A nanobody against a bacterial DUF7661 protein, one substitution at a time

The starting design was a 123-residue nanobody set against a helical face and the neighboring loops of a bacterial DUF7661 domain-containing protein. Every structure and binding outcome here was predicted by computer, and none was measured.

Target sequence: MKLDVFGTRVEVTNRNGEWLVFYSGPDGKKRKAEDILIPNHILQNEVISYVGDLCHEWATPEKSEVKVVE

Starting binder: DVQLVESGGGLVQPGGSLRLSCAASGFTFSDYIMSWFRQAPGKEREFIGAIFSGTGRAYYADSEKGRFTISRDNSKNTLYLQMNSLRPEDTAVYYCAAHRVPRAGGSVFEYYWGQGTLVTVSS

Backbone model:
Amino acid sequence: MKLDVFGTRVEVTNRNGEWLVFYSGPDGKKRKAEDILIPNHILQNEVISYVGDLCHEWATPEKSEVKVVE
Amino acid sequence: DVQLVESGGGLVQPGGSLRLSCAASGFTFSDYIMSWFRQAPGKEREFIGAIFSGTGRAYYADSEKGRFTISRDNSKNTLYLQMNSLRPEDTAVYYCAAHRVPRAGGSVFEYYWGQGTLVTVSS
């Protein structure tokens, strides 16, 4: 799942019941987001809300949403 | 110094209720996500739920059938877990945990644990 989190590109995947989070660089390279922790039992349909709550300090008036990106 | 101190554990009969508290000090409580975990003997530590300060939104593990409620009082630097309809399988050491929300421009991950409070549910 690719997200735009208040202007920052983040990819969230689930591997064997573990949520993994990566920052996406402008060259398409990914790095693990060691500062973003999603507990394993957070439901799939709550992940976007959870990430938004977790990263709420990133929001600005111009970049105030968490969006799914394709 | 960061400290998390759980209290309110004890022996309770099946069907009973307990309210656990976690007193926090040494950090700005409102900057932290507060969570409850538990660990039964011989089992892995299990996530119960987390609560955010800004939105006040709580998230719970799917295995909980609405019997547990997490709340926080930022004016008292205290996290709560209300447990109802307790069963013997709820017997465990209950831990509070804290970690800081990520900041734009870079964050250092900080994760702090309390020492736990024992809850025994016995018929």
């Amino acid at each position: 799942m690719k997200l735009d989190v208040f202007g920052t590109r983040v990819e969230v995947t689930n591997r064997n019941g573990e949520w993994l989070v990566f920052y996406s660089g402008p060259d398409g390279k990914k790095r693990k987001a060691e500062d973003i922790l999603i507990p394993n039992h957070i439901l799939q349909n709550e992940v976007i809300s959870y990430v938004g709550d977790l990263c709420h300090e990133w929001a600005t008036p111009e970049k105030s949403e968490v969006k799914v990106v394709e | 110094d960061v400290q998390l101190v759980e209290s309110g554990g004890g022996l309770v009969q099946p069907g009973g209720s307990l309210r656990l508290s976690c007193a926090a000090s040494g950090f700005t409580f409102s900057d932290y996500i507060m969570s409850w975990f538990r660990q039964a003997p011989g089992k892995e530590r299990e996530f119960i739920g987390a609560i955010f300060s800004g939105t006040g939104r709580a998230y719970y593990a799917d295995s909980e059938k609405g019997r547990f409620t997490i709340s926080r009082d930022n004016s008292k630097n205290t996290l709560y877990l209300q447990m109802n309809s307790l069963r013997p399988e709820d017997t465990a050491v209950y831990y509070c945990a804290a970690h800081r929300v990520p900041r734009a421009g870079g964050s250092v991950f900080e994760y702090y644990w309390g020492q736990g409070t024992l809850v025994t549910v016995s018929s």

Numbering runs sequentially along each chain, with no antibody scheme. The binder's CDR2 loop laid F52, T55, R57 and Y59 along the target's helix, around S49, Y50, D53 and L54. CDR3 reached the target's H56, E57 and W58, as well as D35 and L37 in a loop, while the framework touched the target between P39 and L43. Each step made one substitution in the best design so far, the incumbent.

The first step was G to P at position 105 in CDR3, where the glycine had no steady contact with the target. Predicted affinity improved, and the variant became the incumbent. The proline rested against the target's T8, Y23 and W58. New hydrogen bonds ran from the backbone of binder G106 to target Y23 and D35, and between the backbones of binder D62 and target H41, though some packing was lost elsewhere. Proline probably helped by stiffening the loop and offering a nonpolar ring to the aromatic side chains.

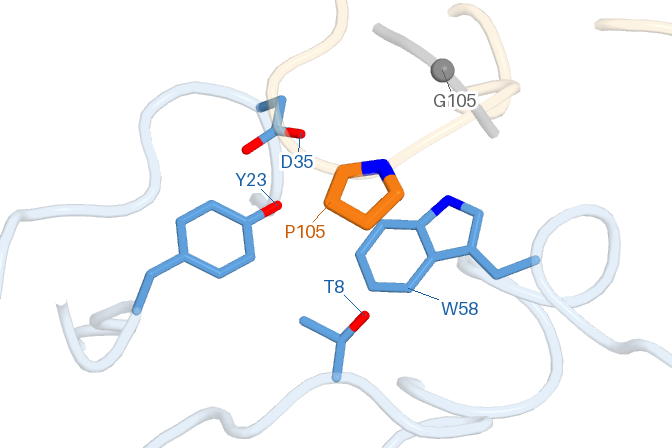
G to P at position 105, with the old residue gray, the new one orange and the target's T8, Y23, D35 and W58 blue. The close-ups each come from a single predicted structure, whose polar contacts are dashed; the text goes by what most predictions agree on, which may be fewer bonds.

Next came Y to K at position 59 in CDR2. The tyrosine lay against the target's I42, E46, S49, Y50 and D53, and hydrogen-bonded to S49, D53 and the helix backbone. The substitution was a large loss for predicted binding and was dropped. The lysine variant could not be placed with confidence, so its contacts are unknown, but a flexible, charged chain is plausibly a poor replacement for a broad ring.

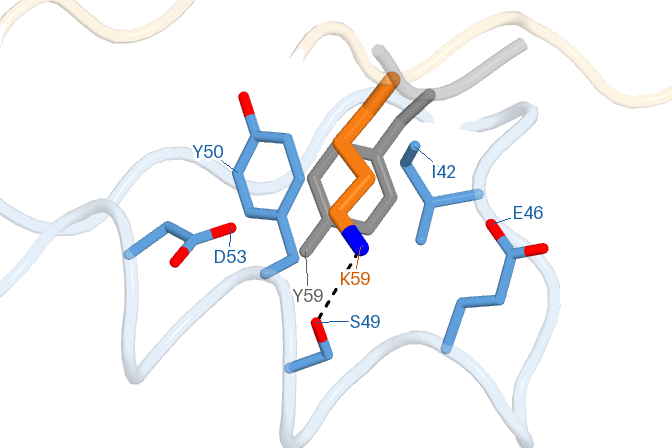
Y to K at position 59, with target I42, E46, S49, Y50 and D53.

H to Q at position 99 changed a CDR3 residue that only grazed the target's L37 and L54. Modeling suggested that the binder retained about the same affinity, and the incumbent stayed. Glutamine brushed the same leucines and target D35, so neither side chain seemed to contribute much.

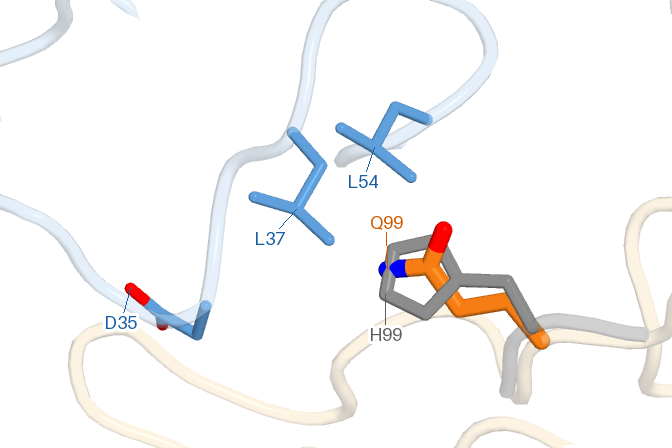
H to Q at position 99, with target D35, L37 and L54.

F to L at position 109 replaced a CDR3 ring that leaned on the target's D35 and L37. Predicted binding went up, and L109 joined P105 in the incumbent. Leucine kept only the L37 contact. Binder H99 also settled against L37, while binder Y59 stopped packing against target D53. The smaller side chain may have suited the target's leucine without crowding the charged D35.

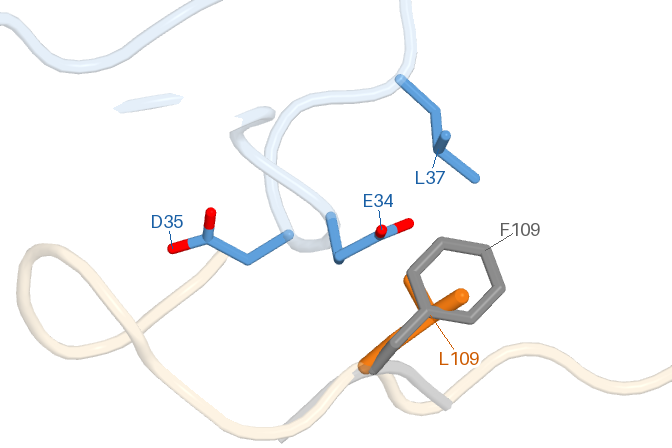
F to L at position 109, with target E34, D35 and L37.

I to V at position 33 shortened a CDR1 side chain that rested on the target's L54. The binder's modeled hold tightened, and V33 was carried forward. Valine itself only skimmed target Y50 and L54, but binder T55 gained a hydrogen bond to target D53 and binder V101 reached L54, while binder H99 lost its packing against target L37. Removing a methyl group may have let the neighboring loops sit better on the helix.

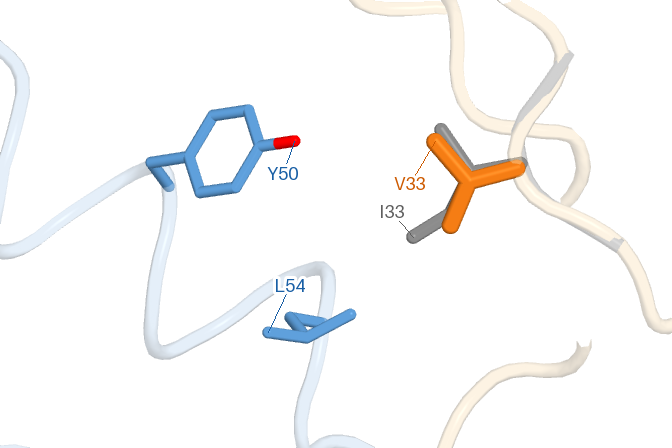
I to V at position 33, with target Y50 and L54.

A to G at position 104 removed a CDR3 methyl group that lightly touched the target's D35 and W58. Computed binding strength seemed lower than the incumbent's, so alanine stayed. The glycine backbone hydrogen-bonded to D35, which binder L109 also touched, but binder V101 came away from target L54. The extra flexibility of glycine may have cost more than the new contacts returned.

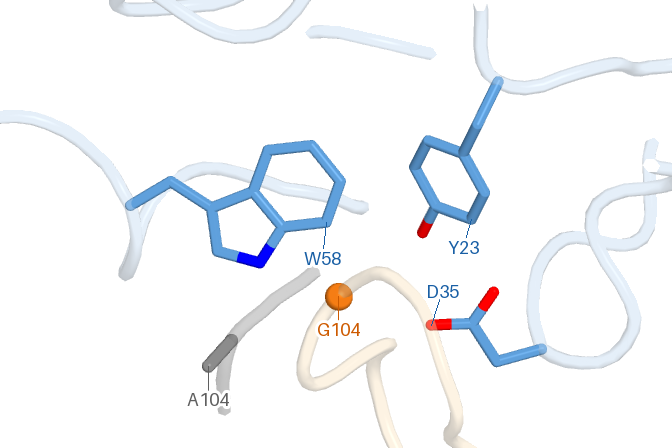
A to G at position 104, with target Y23, D35 and W58.

Y to F at position 59 took away the hydroxyl of the tyrosine that hydrogen-bonded to the target's S49, D53 and helix backbone. Predicted affinity was essentially unchanged, and tyrosine was kept. Phenylalanine still covered target I42, E46, S49 and Y50, although those hydrogen bonds vanished, as did one from binder R57 to S49. The fit of the ring apparently mattered more than its polar tip.

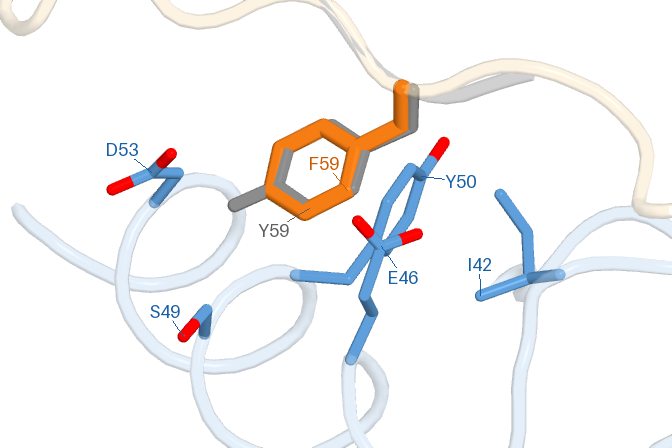
Y to F at position 59, with target I42, E46, S49, Y50 and D53.

F to M at position 52 exchanged a CDR2 ring seated on the target's Y50, D53 and L54. The substitution was neutral for predicted binding and was not adopted. Methionine met the same residues, suggesting that a flexible nonpolar chain could do the ring's job here.

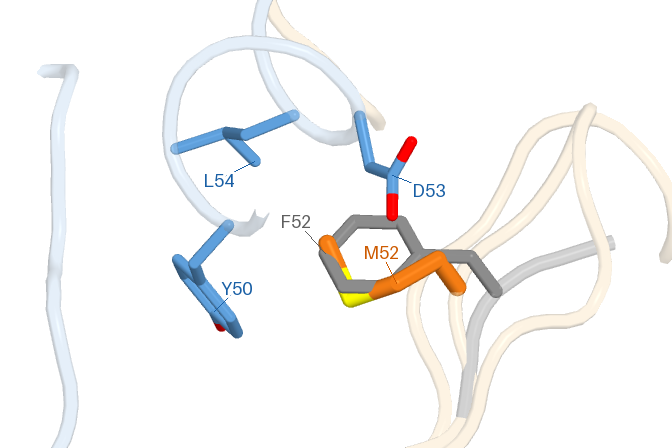
F to M at position 52, with target Y50, D53 and L54.

P to I at position 102 altered a CDR3 residue that sat against the target's L54 and W58, its backbone hydrogen-bonded to W58. In the model the binder roughly retained its affinity, and proline stayed. Isoleucine preserved those contacts and added target D35, I36 and a backbone hydrogen bond with L54, while binder V101 lost touch with L54. The gains may simply have offset that loss and the loss of proline's rigidity.

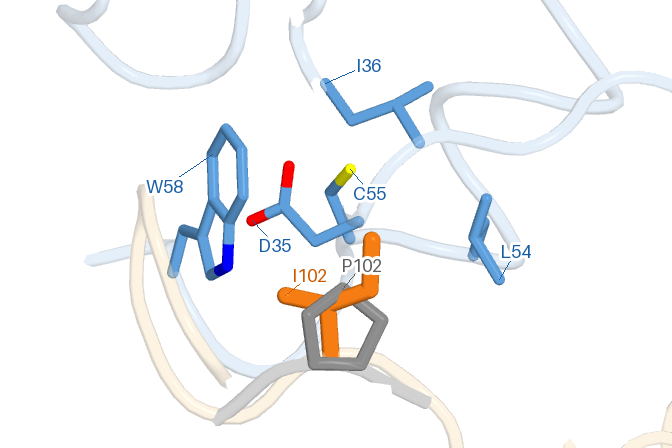
P to I at position 102, with target D35, I36, L54, C55 and W58.

V to L at position 101 lengthened a CDR3 side chain that touched the target's L54, H56 and E57. Predicted binding was flat, leaving the incumbent in place. Leucine kept only L54. Binder H99 picked up contacts with target D35, L37 and L54, while binder T55 lost its hydrogen bond to target D53, in what looked like an even trade.

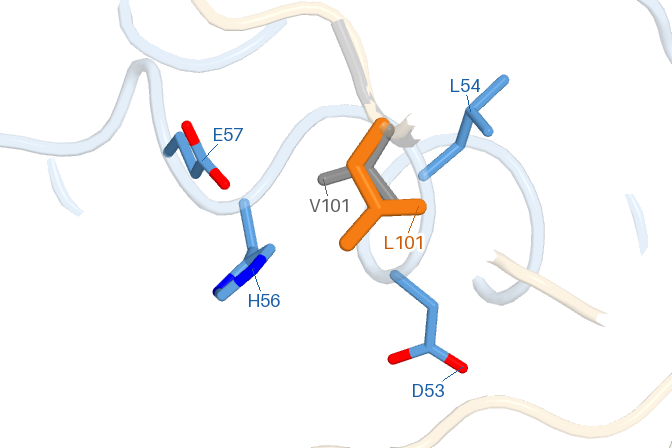
V to L at position 101, with target D53, L54, H56 and E57.

V to N at position 101 put a polar group where valine met the same target trio of L54, H56 and E57. The modeled hold was about the same, and valine remained. Asparagine touched H56 and hydrogen-bonded to the target backbone at D53 and L54. This position seemed able to use either polar or nonpolar contacts.

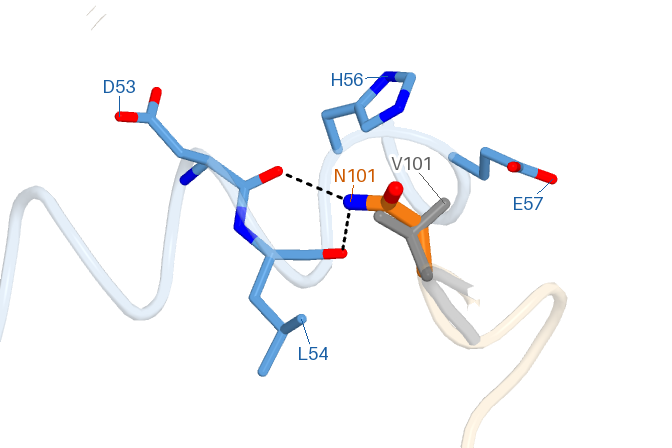
V to N at position 101, with target D53, L54, H56 and E57.

F to W at position 52 enlarged the ring lying on the target's Y50, D53 and L54. Predicted binding strength was far below the incumbent's, and the variant was set aside. Tryptophan kept those contacts and even hydrogen-bonded to the D53 backbone, but binder T55 lost both its packing and its hydrogen bond with D53. The bulkier ring probably displaced that part of CDR2.

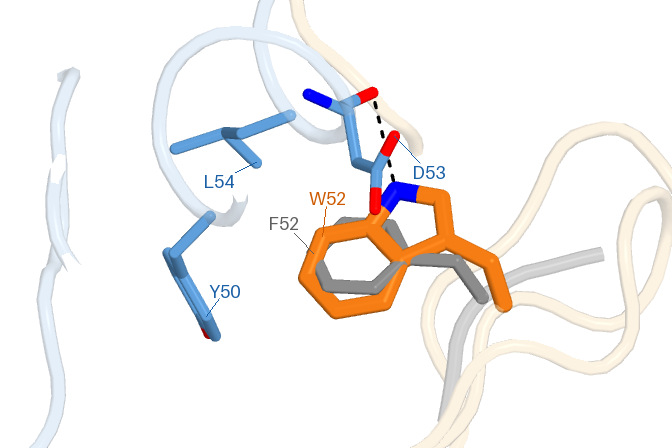
F to W at position 52, with target Y50, D53 and L54.

Y to W at position 59 enlarged the ring covering the target's I42, E46, S49 and Y50. Predicted affinity fell sharply, so tyrosine stayed. Tryptophan touched the same residues and hydrogen-bonded to target D53, but the bonds to S49 and the helix backbone disappeared. Despite some new contacts elsewhere, binder F47 left target I42, and binder T55 and R57 lost hydrogen bonds. Since phenylalanine had shed hydrogen bonds without penalty, bulk was the likelier cause.

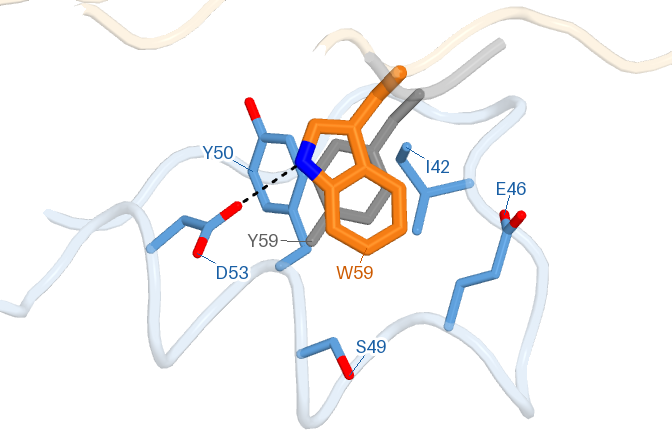
Y to W at position 59, with target I42, E46, S49, Y50 and D53.

P to M at position 102 revisited the proline on the target's L54 and W58. This was a loss for computed binding and was not kept. Methionine touched target D35, L54, C55 and W58 and made a backbone hydrogen bond with L54, which binder V101 no longer reached. Unlike isoleucine, it gave up the backbone hydrogen bond to W58. That difference, or the greater freedom of an unbranched chain, may explain the result.

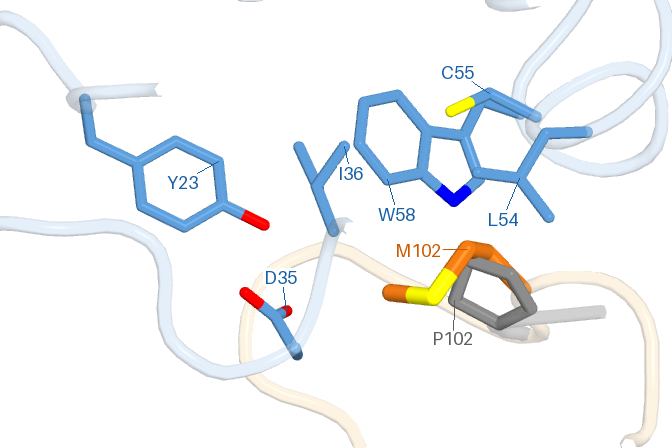
P to M at position 102, with target D35, L54, C55 and W58.

A to I at position 104 added bulk where alanine grazed the target's D35 and W58. Modeling suggested that the binder lost affinity, and the incumbent stood. Isoleucine made no firmer contact. Among several shifts elsewhere, binder D62 lost its backbone hydrogen bond with target H41, and binder V101 exchanged target E57 for W58. With glycine also worse, alanine may have been the size that best supported the loop's shape.

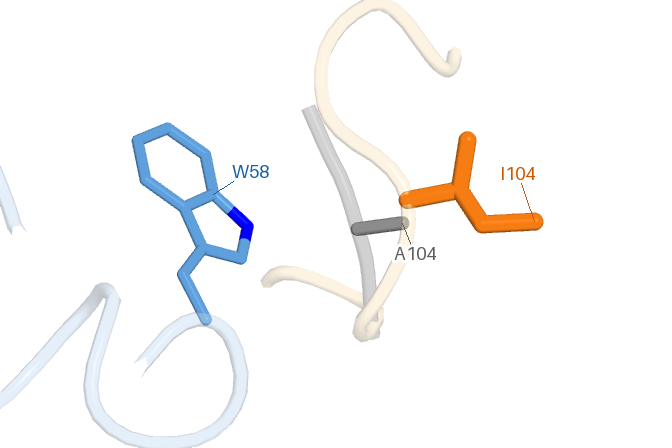
A to I at position 104, with target W58.

F to E at position 52 put an acid in place of the ring on the target's Y50, D53 and L54. Predicted binding went far down, and phenylalanine was retained. Glutamate touched only D53, bringing two negative charges together, and binder T55 lost its grip on that residue. Repulsion and lost nonpolar packing probably outweighed the contacts that binder H99 gained with target D35, I36 and L37.

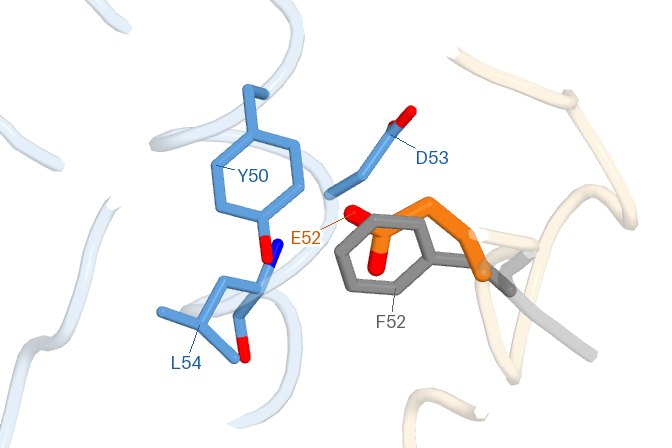
F to E at position 52, with target Y50, D53 and L54.

S to L at position 107 changed a CDR3 residue whose backbone hydrogen-bonded to the target's D35. The predicted hold loosened, so serine stayed. Leucine hardly reached D35, and that bond was lost along with the one from binder T55 to target D53. A large nonpolar group may have disturbed the loop's approach to the aspartate.

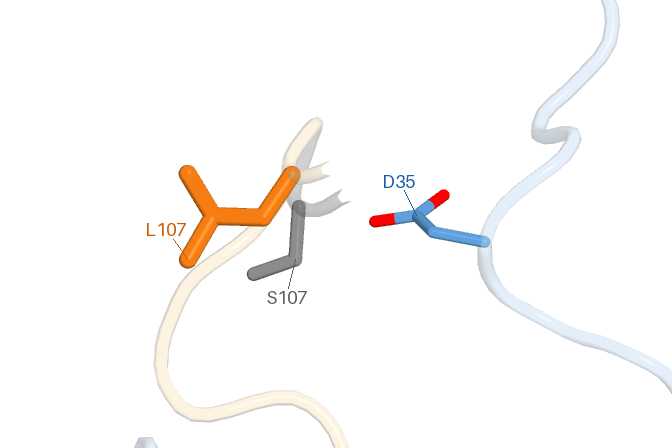
S to L at position 107, with target D35.

R to Y at position 100 replaced the CDR3 arginine that formed a salt bridge with the target's E57. Computed binding strength seemed much lower than the incumbent's, and the variant was dropped. Tyrosine found no stable contact, and binder V101 slipped off target L54 and E57. Binder R103 formed its own salt bridge with E57, which suggests that the placement of the positive charge mattered, beyond its mere presence.

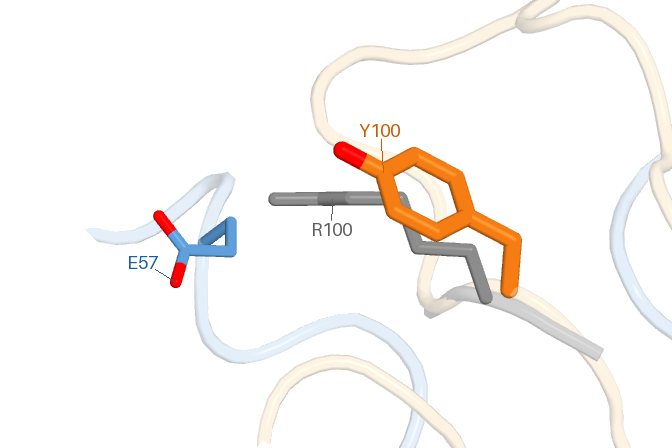
R to Y at position 100, with target E57.

F to Y at position 52 added a hydroxyl to the ring on the target's Y50, D53 and L54. Predicted affinity was greatly reduced, and the incumbent remained. Tyrosine left Y50 and L54, lying against D53 and target H56 and hydrogen-bonding to the histidine. Binder T55 again lost its contacts with D53. The hydroxyl's need for a polar partner may have drawn the ring out of its nonpolar seat.

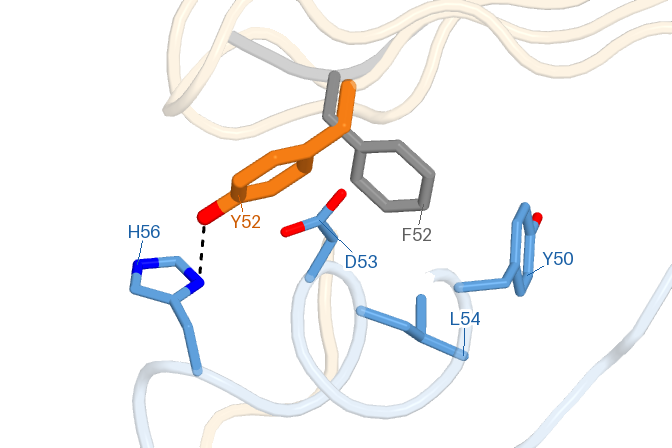
F to Y at position 52, with target Y50, D53, L54 and H56.

The best design of the series carried G to P at position 105, F to L at position 109 and I to V at position 33. It ranked far above the start in predicted binding, with moderate confidence in its modeled interface.

Final binder: DVQLVESGGGLVQPGGSLRLSCAASGFTFSDYVMSWFRQAPGKEREFIGAIFSGTGRAYYADSEKGRFTISRDNSKNTLYLQMNSLRPEDTAVYYCAAHRVPRAPGSVLEYYWGQGTLVTVSS

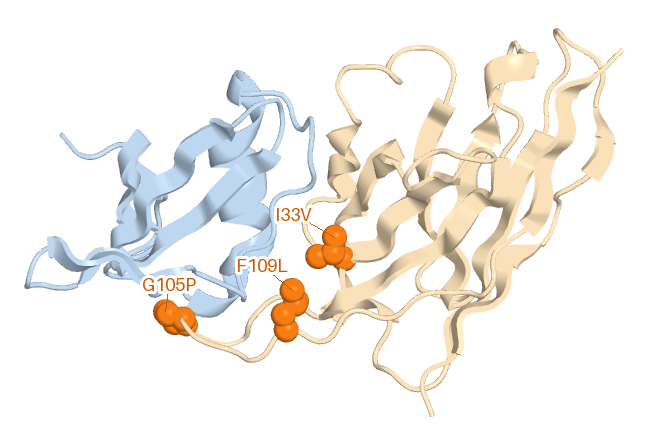
The final complex, with the target pale blue, the binder pale orange and the side chains that differ from the start as orange spheres.

On this target's helix, the predictions favor closely sized, largely nonpolar side chains. Binder position 52 suits phenylalanine or methionine against target Y50 and L54. Tryptophan, tyrosine and glutamate are best avoided there, and each cost binder T55 its contacts with target D53. Position 59 suits a single aromatic ring, with or without a hydroxyl, over tryptophan or lysine. At position 33, valine is preferred to the larger isoleucine.

In CDR3, the predictions favor arginine at 100 facing target E57, proline at 105 against target T8, Y23 and W58, and leucine at 109 on target L37. Position 102 takes proline or isoleucine better than methionine, while 99 and 101 tolerated the alternatives tried. Near target D35, they favor alanine at 104 and serine at 107, avoiding added bulk at either and glycine at 104.